The target is a DUF4019 domain-containing protein from Aeromonas.

Target sequence: MKKGLVTFTCLVSFFVAAQENDALSVARAWLETVDAGYYNQSYELTDNAFKSELSVSQWHDALDKFRHPLGMVVLRSEIALEKSECLPGRPDGKYMIIQFITKFEYAGSASETITLSKDSGDWLPVGYFIK

Starting nanobody, numbered sequentially along the chain: EVQLVESGGGLVQPGGSLRLSCAASGFTFSDYFMHWVRQAPGKGLEWIGRISLLEKTYYAPSLKSLVTISRDNSKNTLYLQMNSLRAEDTATYYCVRVPPGGDPLSYGHWGQGTTVTVSS

Predicted structure:
Amino acid sequence: MKKGLVTFTCLVSFFVAAQENDALSVARAWLETVDAGYYNQSYELTDNAFKSELSVSQWHDALDKFRHPLGMVVLRSEIALEKSECLPGRPDGKYMIIQFITKFEYAGSASETITLSKDSGDWLPVGYFIK
Amino acid sequence: EVQLVESGGGLVQPGGSLRLSCAASGFTFSDYFMHWVRQAPGKGLEWIGRISLLEKTYYAPSLKSLVTISRDNSKNTLYLQMNSLRAEDTATYYCVRVPPGGDPLSYGHWGQGTTVTVSS
Repeated sequence: MKKGLVTFTCLVSFFVAAQENDALSVARAWLETVDAGYYNQSYELTDNAFKSELSVSQWHDALDKFRHPLGMVVLRSEIALEKSECLPGRPDGKYMIIQFITKFEYAGSASETITLSKDSGDWLPVGYFIK
Repeated sequence: EVQLVESGGGLVQPGGSLRLSCAASGFTFSDYFMHWVRQAPGKGLEWIGRISLLEKTYYAPSLKSLVTISRDNSKNTLYLQMNSLRAEDTATYYCVRVPPGGDPLSYGHWGQGTTVTVSS
């Protein structure tokens, strides 16, 4: 019985680490669609809450305006990963906020912030902004 | 140059209604989420609500029954309808432009604000 509890505790810790890895892995895979210019595909991978707020063509136009002119990613480095249950202007929930510092071909370094929500049961993008 | 100009503020009696406007210029208005935020004298910022590119709205729970946000993309104008006004609604009201997926505190472009005073 006590050995089983220790095993369960190890699984719980391992599960927490896997959730953080899952969120970061989702963010990186999603960014690959954005970097490749597959903007409609990047929309399809977002959470339904995000899809209810803008159309695929509006998202495509946003990325054409804000991301496309920056060119190829030269180097992308994770600088922050933060779990939060409340964000300004959003319902309370489970969120992961991941920041990168990224050097682009036609711009200097910029900050990329990807926000993921676990509302659906999976980590799905609900926000992306470059500053 | 990006500009957001709020208007429609002023003195109003308790129980009254008021419609604020925010005129936008210098950017493609229909590409942005728009927010309303207010600040009462001597108080912190209070988020009121937002309207998306598809005109879906989300409001602070305490204000949900009292306010309505709308937009007219053909006029580049954001609106805030406020009903059943109370003394605690006295504040400076700001419209805030936010890119899709951003938040108003970190990534918002703010207007100068319009002041609403609720007093008898």

Every structure and outcome here is a computed view of the interface, and none comes from a lab measurement.

The first candidate changes the binder's Tyr58 to Phe in CDR2, and the predicted effect is neutral. Tyrosine rests against the target's Pro91, while phenylalanine leans on the target's Glu53. The hydroxyl seems dispensable at this stage, and the starting design remains the reference, the best design so far.

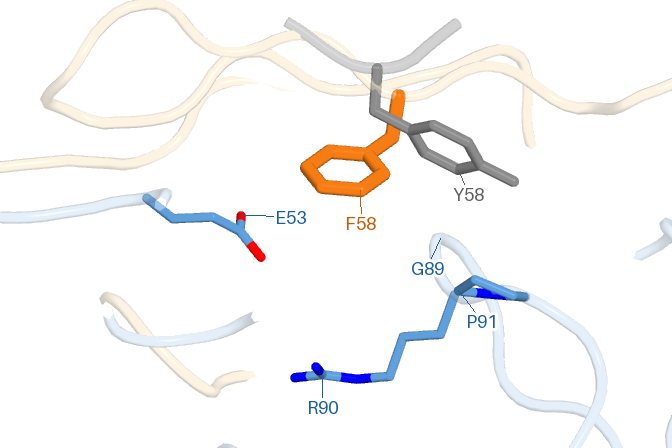
Tyr58 to Phe, with the old side chain in gray, the new one in orange, and the target's Glu53, Gly89, Arg90 and Pro91 in blue. Here and below, any dashes link polar atoms that lie close in one sampled model; the description keeps to bonds found in a majority of the models.

Next come two CDR2 mutations, Arg50 to Leu and Leu54 to Asp, with a strongly negative predicted effect. In the reference, Arg50 forms a salt bridge with the target's Glu53 and a hydrogen bond to its Gly89 backbone, while the binder's Leu54 lies against the target's Glu53 and Leu54. The candidate has no reliable pose. Removing a positive charge and adding a negative one near a glutamate could both hurt.

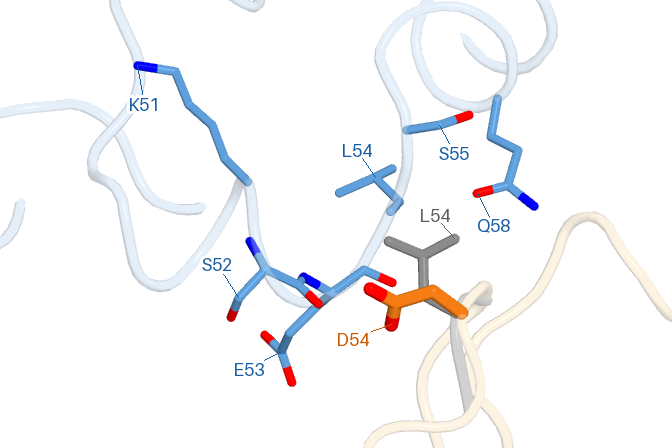
Leu54 to Asp, overlaid on the reference pose beside the target's Glu53, Leu54 and Ser55.

Changing Gly102 to Trp in CDR3 has a positive predicted effect. Glycine only grazes the target's Arg90, whereas tryptophan meets its Phe66, Tyr128, Phe129 and Ile130. Covering this hydrophobic surface probably outweighs the hydrogen bonds lost from the binder's Lys56 and Ser106. This candidate becomes the reference.

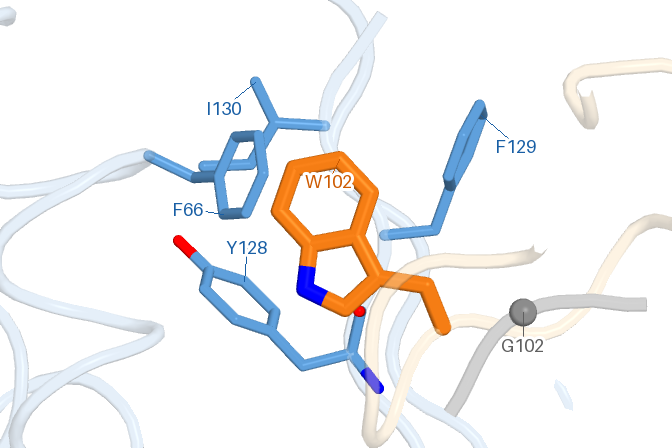
Gly102 to Trp, with the target's Phe66, Tyr128, Phe129 and Ile130.

For Tyr58 to Ile in CDR2, the predicted effect is negative. Tyrosine now touches both Glu53 and Pro91 on the target, and isoleucine keeps only Pro91. The binder's Trp102 also loses contact with the target's Tyr128. Since phenylalanine was tolerated earlier, an aromatic ring may fit here better than a branched side chain.

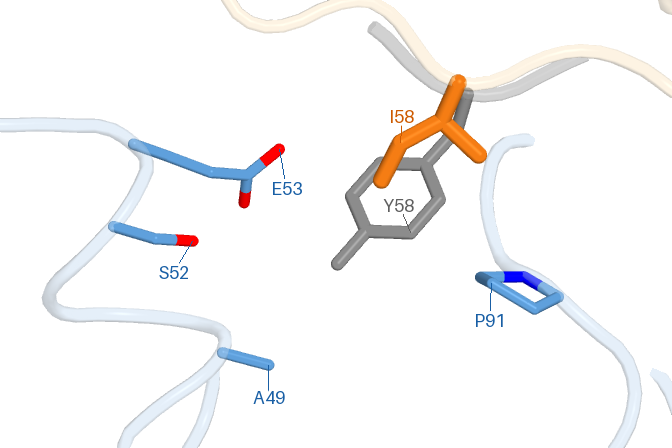
Tyr58 to Ile, near the target's Ala49, Ser52, Glu53 and Pro91.

Back in CDR3, Asp103 to Tyr gives a positive predicted effect. A salt bridge to the target's Arg90 is traded for packing against its Gly127, Tyr128 and Phe129, plus a hydrogen bond to the Tyr128 backbone. The pose shifts, and the binder's Trp102 now sits among target residues including Ala49, Phe50 and Val126. A large aromatic side chain appears to suit this target strand, and Tyr103 joins Trp102 in the reference.

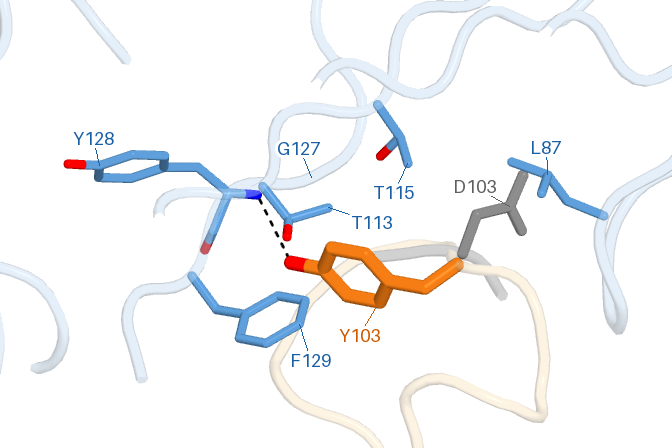
Asp103 to Tyr by the target's Gly127, Tyr128 and Phe129, with the old binder overlaid on the new pose.

Pairing Trp102 to Gly with Tyr103 to Thr makes the predicted effect strongly negative. Both CDR3 rings give up their broad contacts, and in a shifted pose glycine just brushes the target's Phe129 and threonine its Pro88. Lost packing is the likely cause, though this pair cannot show how much each mutation costs.

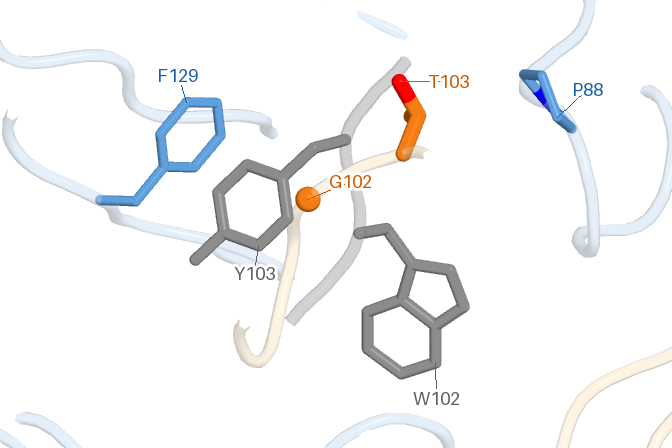
Trp102 to Gly and Tyr103 to Thr near the target's Pro88 and Phe129, with the old binder overlaid on the new pose.

Another candidate combines Arg50 to Lys and Leu53 to Arg in CDR2. Its predicted effect is strongly negative. In the reference, Arg50 pairs with the target's Glu53, and Leu53 nestles against the target's Leu54 and Gln58. A long, charged arginine may fit that partly hydrophobic spot poorly, but no dependable pose emerges to confirm it.

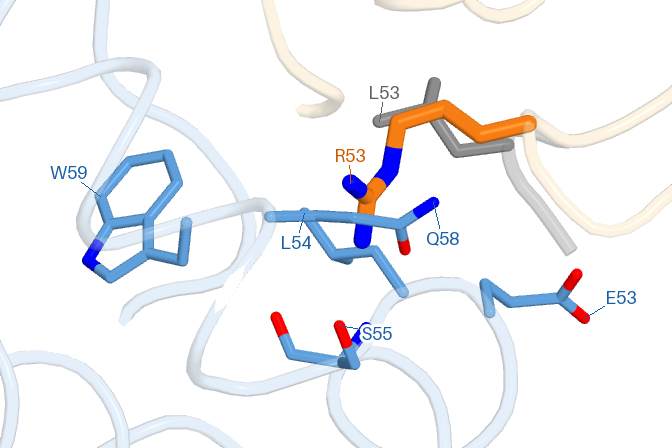
Leu53 to Arg, overlaid on the reference pose near the target's Leu54, Gln58 and Trp59.

The CDR3 mutation Tyr107 to Asp has a large negative predicted effect. Tyrosine covers the target's Ile97, Gln99, Thr113 and Phe129, while aspartate makes a salt bridge to its Lys131 instead. The binder's Trp102 also loses its packing against the target's Ala49, Phe50 and Val126. A charge pair seems a poor substitute for a ring lying across these strands.

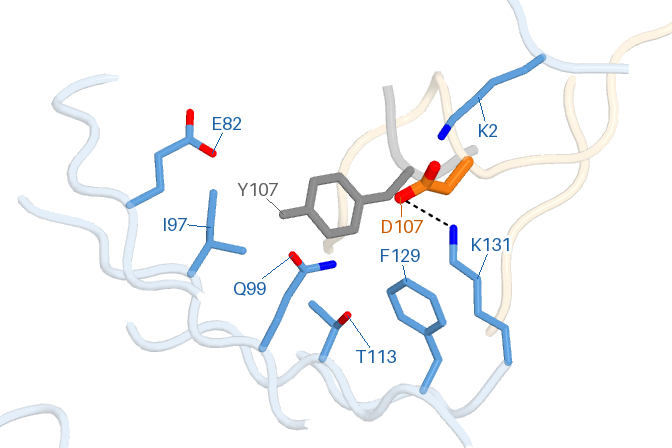
Tyr107 to Asp, with the target's Ile97, Gln99, Thr113, Phe129 and Lys131.

With Trp102 to Gly and Leu105 to Asp, both in CDR3, the predicted effect is sharply negative. The tryptophan's contacts dwindle to a glancing touch on the target's Phe129. Position 105 leaves the target's Pro88 and only skims residues near the target's N-terminus. The pose shifts as well, and either loss of hydrophobic bulk could be responsible.

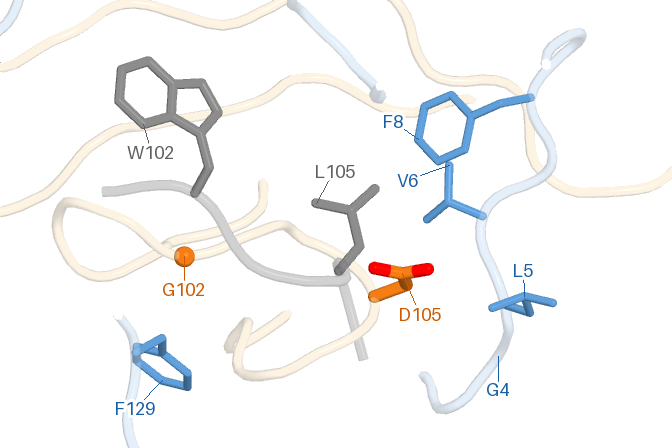
Trp102 to Gly and Leu105 to Asp near the target's Gly4, Leu5, Val6 and Phe129, with the old binder overlaid on the new pose.

On its own, Arg50 to Lys is predicted to make little difference. Lysine keeps the salt bridge to the target's Glu53, so a positive charge may be enough here. That points to Leu53 to Arg, alone or in combination, as the trouble in the earlier pair. The reference keeps Arg50.

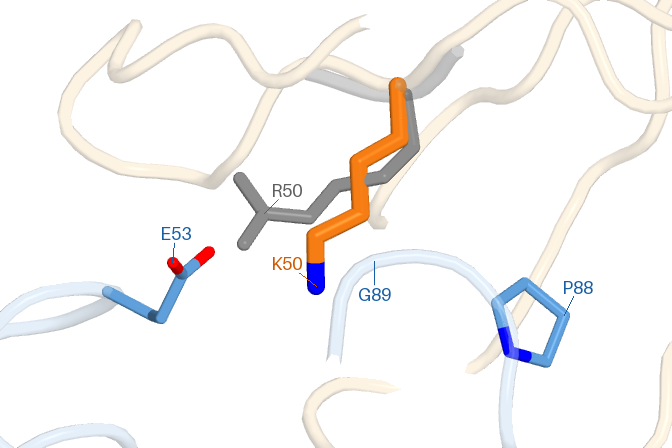
Arg50 to Lys, beside the target's Glu53, Pro88 and Gly89.

Mutating the binder's Ser52 to Lys in CDR2 has a strongly negative predicted effect. Serine tucks against the target's Glu53 and hydrogen bonds to both its side chain and its backbone. With lysine, the binder cannot be placed with confidence. Although the charge complements glutamate, the likely reading is that this spot needs a small hydrogen bonding group.

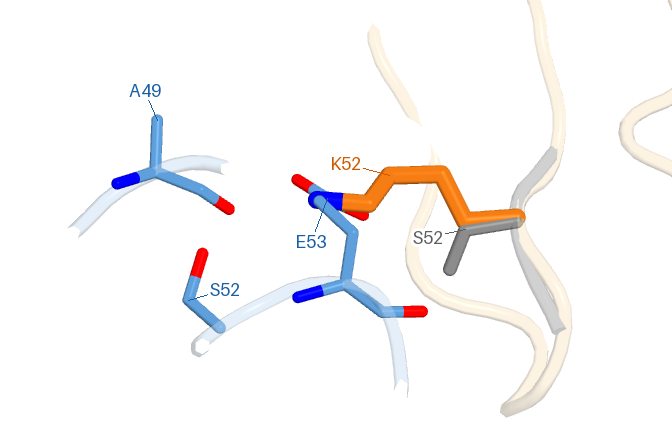
The binder's Ser52 to Lys, overlaid on the reference pose by the target's Ala49, Ser52 and Glu53.

For the CDR3 mutation Tyr103 to Thr alone, the predicted effect is strongly negative. Threonine still touches the target's Phe129, but gives up the packing on its Gly127 and Tyr128 and the hydrogen bond to the Tyr128 backbone. It seems too short to span that strand, even with the binder's Trp102 in place.

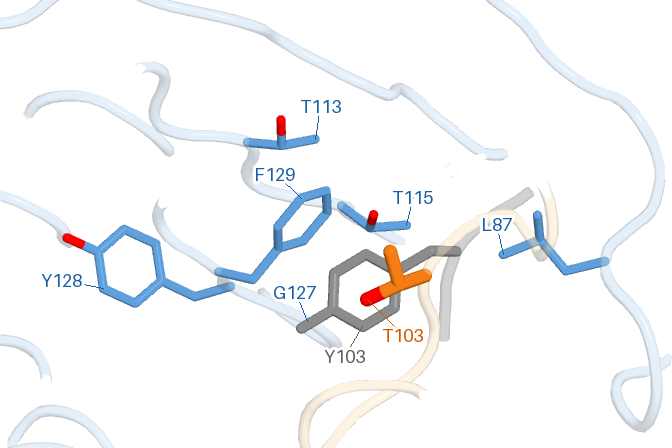
Tyr103 to Thr, with the target's Gly127, Tyr128 and Phe129.

The next candidate carries Phe33 to Tyr in CDR1 and Pro100 to Met in CDR3, and the predicted effect is positive. Tyrosine keeps the ring against the target's Glu53 and adds a hydrogen bond to it. Where proline hardly reaches the target, methionine settles against its Leu54, Trp59, Ala62 and Phe66. It also forms a backbone hydrogen bond with the target's Tyr128, perhaps helped by the amide hydrogen that proline lacks. Either mutation could supply the gain, and both enter the reference.

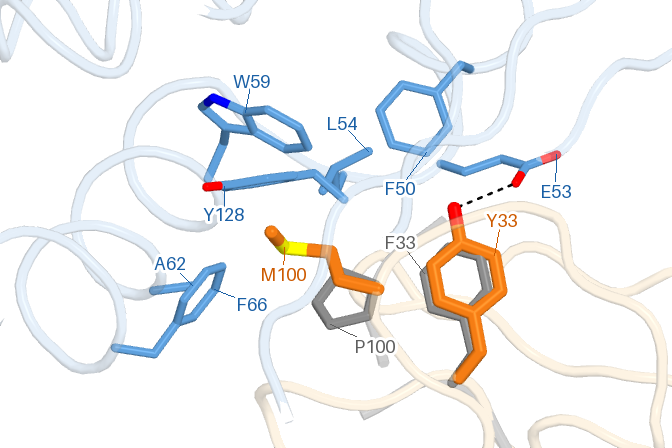
Pro100 to Met and Phe33 to Tyr, with the target's Glu53, Leu54, Trp59, Ala62, Phe66 and Tyr128.

Pro99 to Asn together with Trp102 to Phe, both in CDR3, gives a negative predicted effect. Position 99 stays on the target's Phe129. Phenylalanine keeps the backbone hydrogen bonds of position 102, but no longer reaches the target's Ala49, Tyr95 or Ser117 and cannot hydrogen bond to its Glu53. The smaller ring may fill the site less well, and losing proline may also loosen the loop.

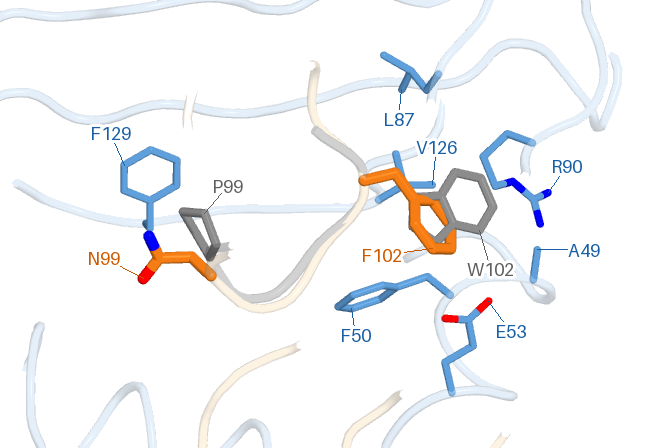
Trp102 to Phe and Pro99 to Asn, near the target's Phe50, Glu53, Val126 and Phe129.

Changing Gly101 to Pro in CDR3 produces a large negative predicted effect. Glycine makes only faint contact, and proline does press against the target's Phe50. However, the pose shifts and the binder's Asp31 loses its salt bridge to the target's Lys65. The loop may need glycine's flexibility to seat its bulky neighbors.

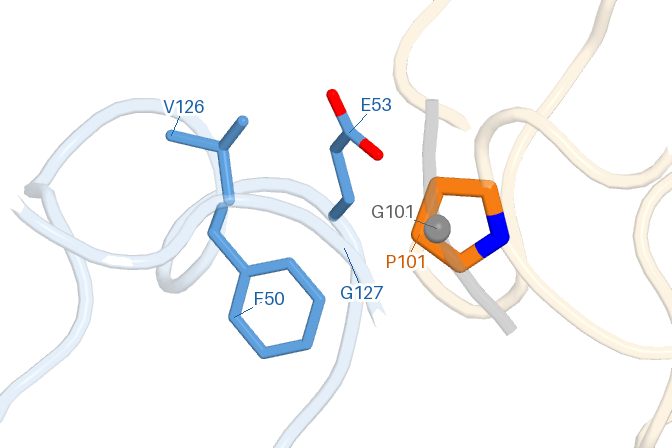
Gly101 to Pro, beside the target's Phe50, Glu53, Val126 and Gly127.

When Tyr33 to Lys in CDR1 accompanies Arg50 to Lys in CDR2, the predicted effect is negative. Both lysines form salt bridges with the target's Glu53, but the tyrosine's packing goes, as does the arginine's hydrogen bond to the target's Pro88 backbone. Lys50 was tolerated in an earlier candidate, which makes the lost ring the likelier cause without proving it.

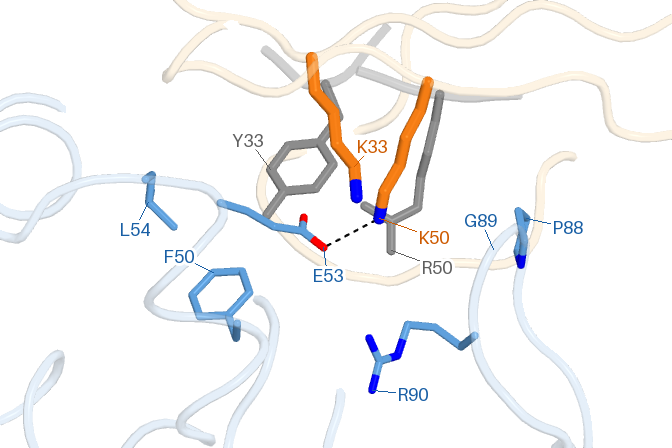
Arg50 to Lys and Tyr33 to Lys, around the target's Glu53, Pro88 and Arg90.

Tyr33 to Asp plus Trp102 to Val has a strongly negative predicted effect. Aspartate gains a salt bridge to the target's Arg90 but brings a like charge close to its Glu53. Valine retains the backbone hydrogen bonds while losing the target's Ala49, Phe50, Glu53 and Ser117. Repulsion and reduced packing may both contribute.

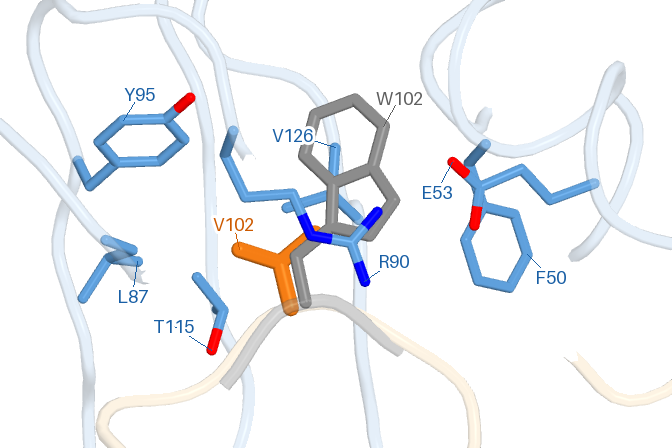
Trp102 to Val, with the target's Phe50, Arg90, Tyr95, Thr115 and Val126.

For Met100 to Tyr in CDR3, the predicted effect is negative. Tyrosine keeps the target's Trp59 and Ala62 and hydrogen bonds to its Tyr128 backbone, but loses its Leu54 and Phe66. A flexible methionine probably follows this patch better than a rigid ring, and the reference stands.

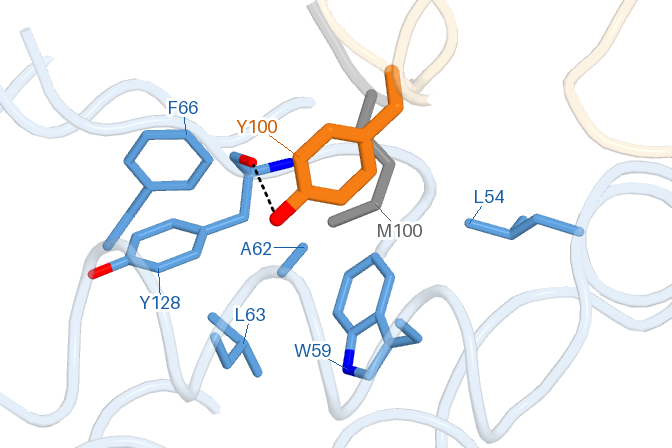
Met100 to Tyr, among the target's Leu54, Trp59, Ala62, Phe66 and Tyr128.

The best design overall carries Phe33 to Tyr, Pro100 to Met, Gly102 to Trp and Asp103 to Tyr. Their combined predicted effect is strongly positive relative to the start, and the interface is modelled with confidence.

Final sequence: EVQLVESGGGLVQPGGSLRLSCAASGFTFSDYYMHWVRQAPGKGLEWIGRISLLEKTYYAPSLKSLVTISRDNSKNTLYLQMNSLRAEDTATYYCVRVPMGWYPLSYGHWGQGTTVTVSS

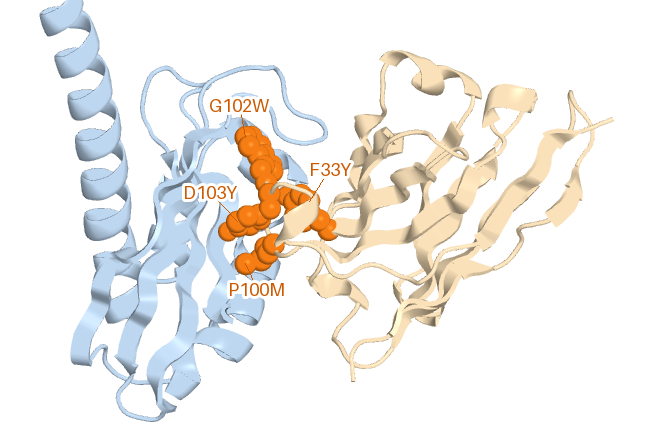
The whole final complex, with the target in pale blue, the binder in pale orange, and the side chains that differ from the start as orange spheres.

The predictions favor a binder whose CDR3 covers the target with large hydrophobic and aromatic side chains. Met100 fits the patch around the target's Trp59 and Phe66, Trp102 fills the site by its Phe50 and Val126, and Tyr103 and Tyr107 lie along the strands around its Phe129. Glycine is preferred over proline at binder position 101.

The predictions also favor surrounding the target's Glu53 with complementary binder residues: rings at 33 and 58, a positive charge at 50, a small serine at 52, and leucines at 53 and 54. They disfavor shrinking the CDR3 aromatics, crowding position 52, placing acidic residues near that glutamate, and giving up broad packing for a new salt bridge.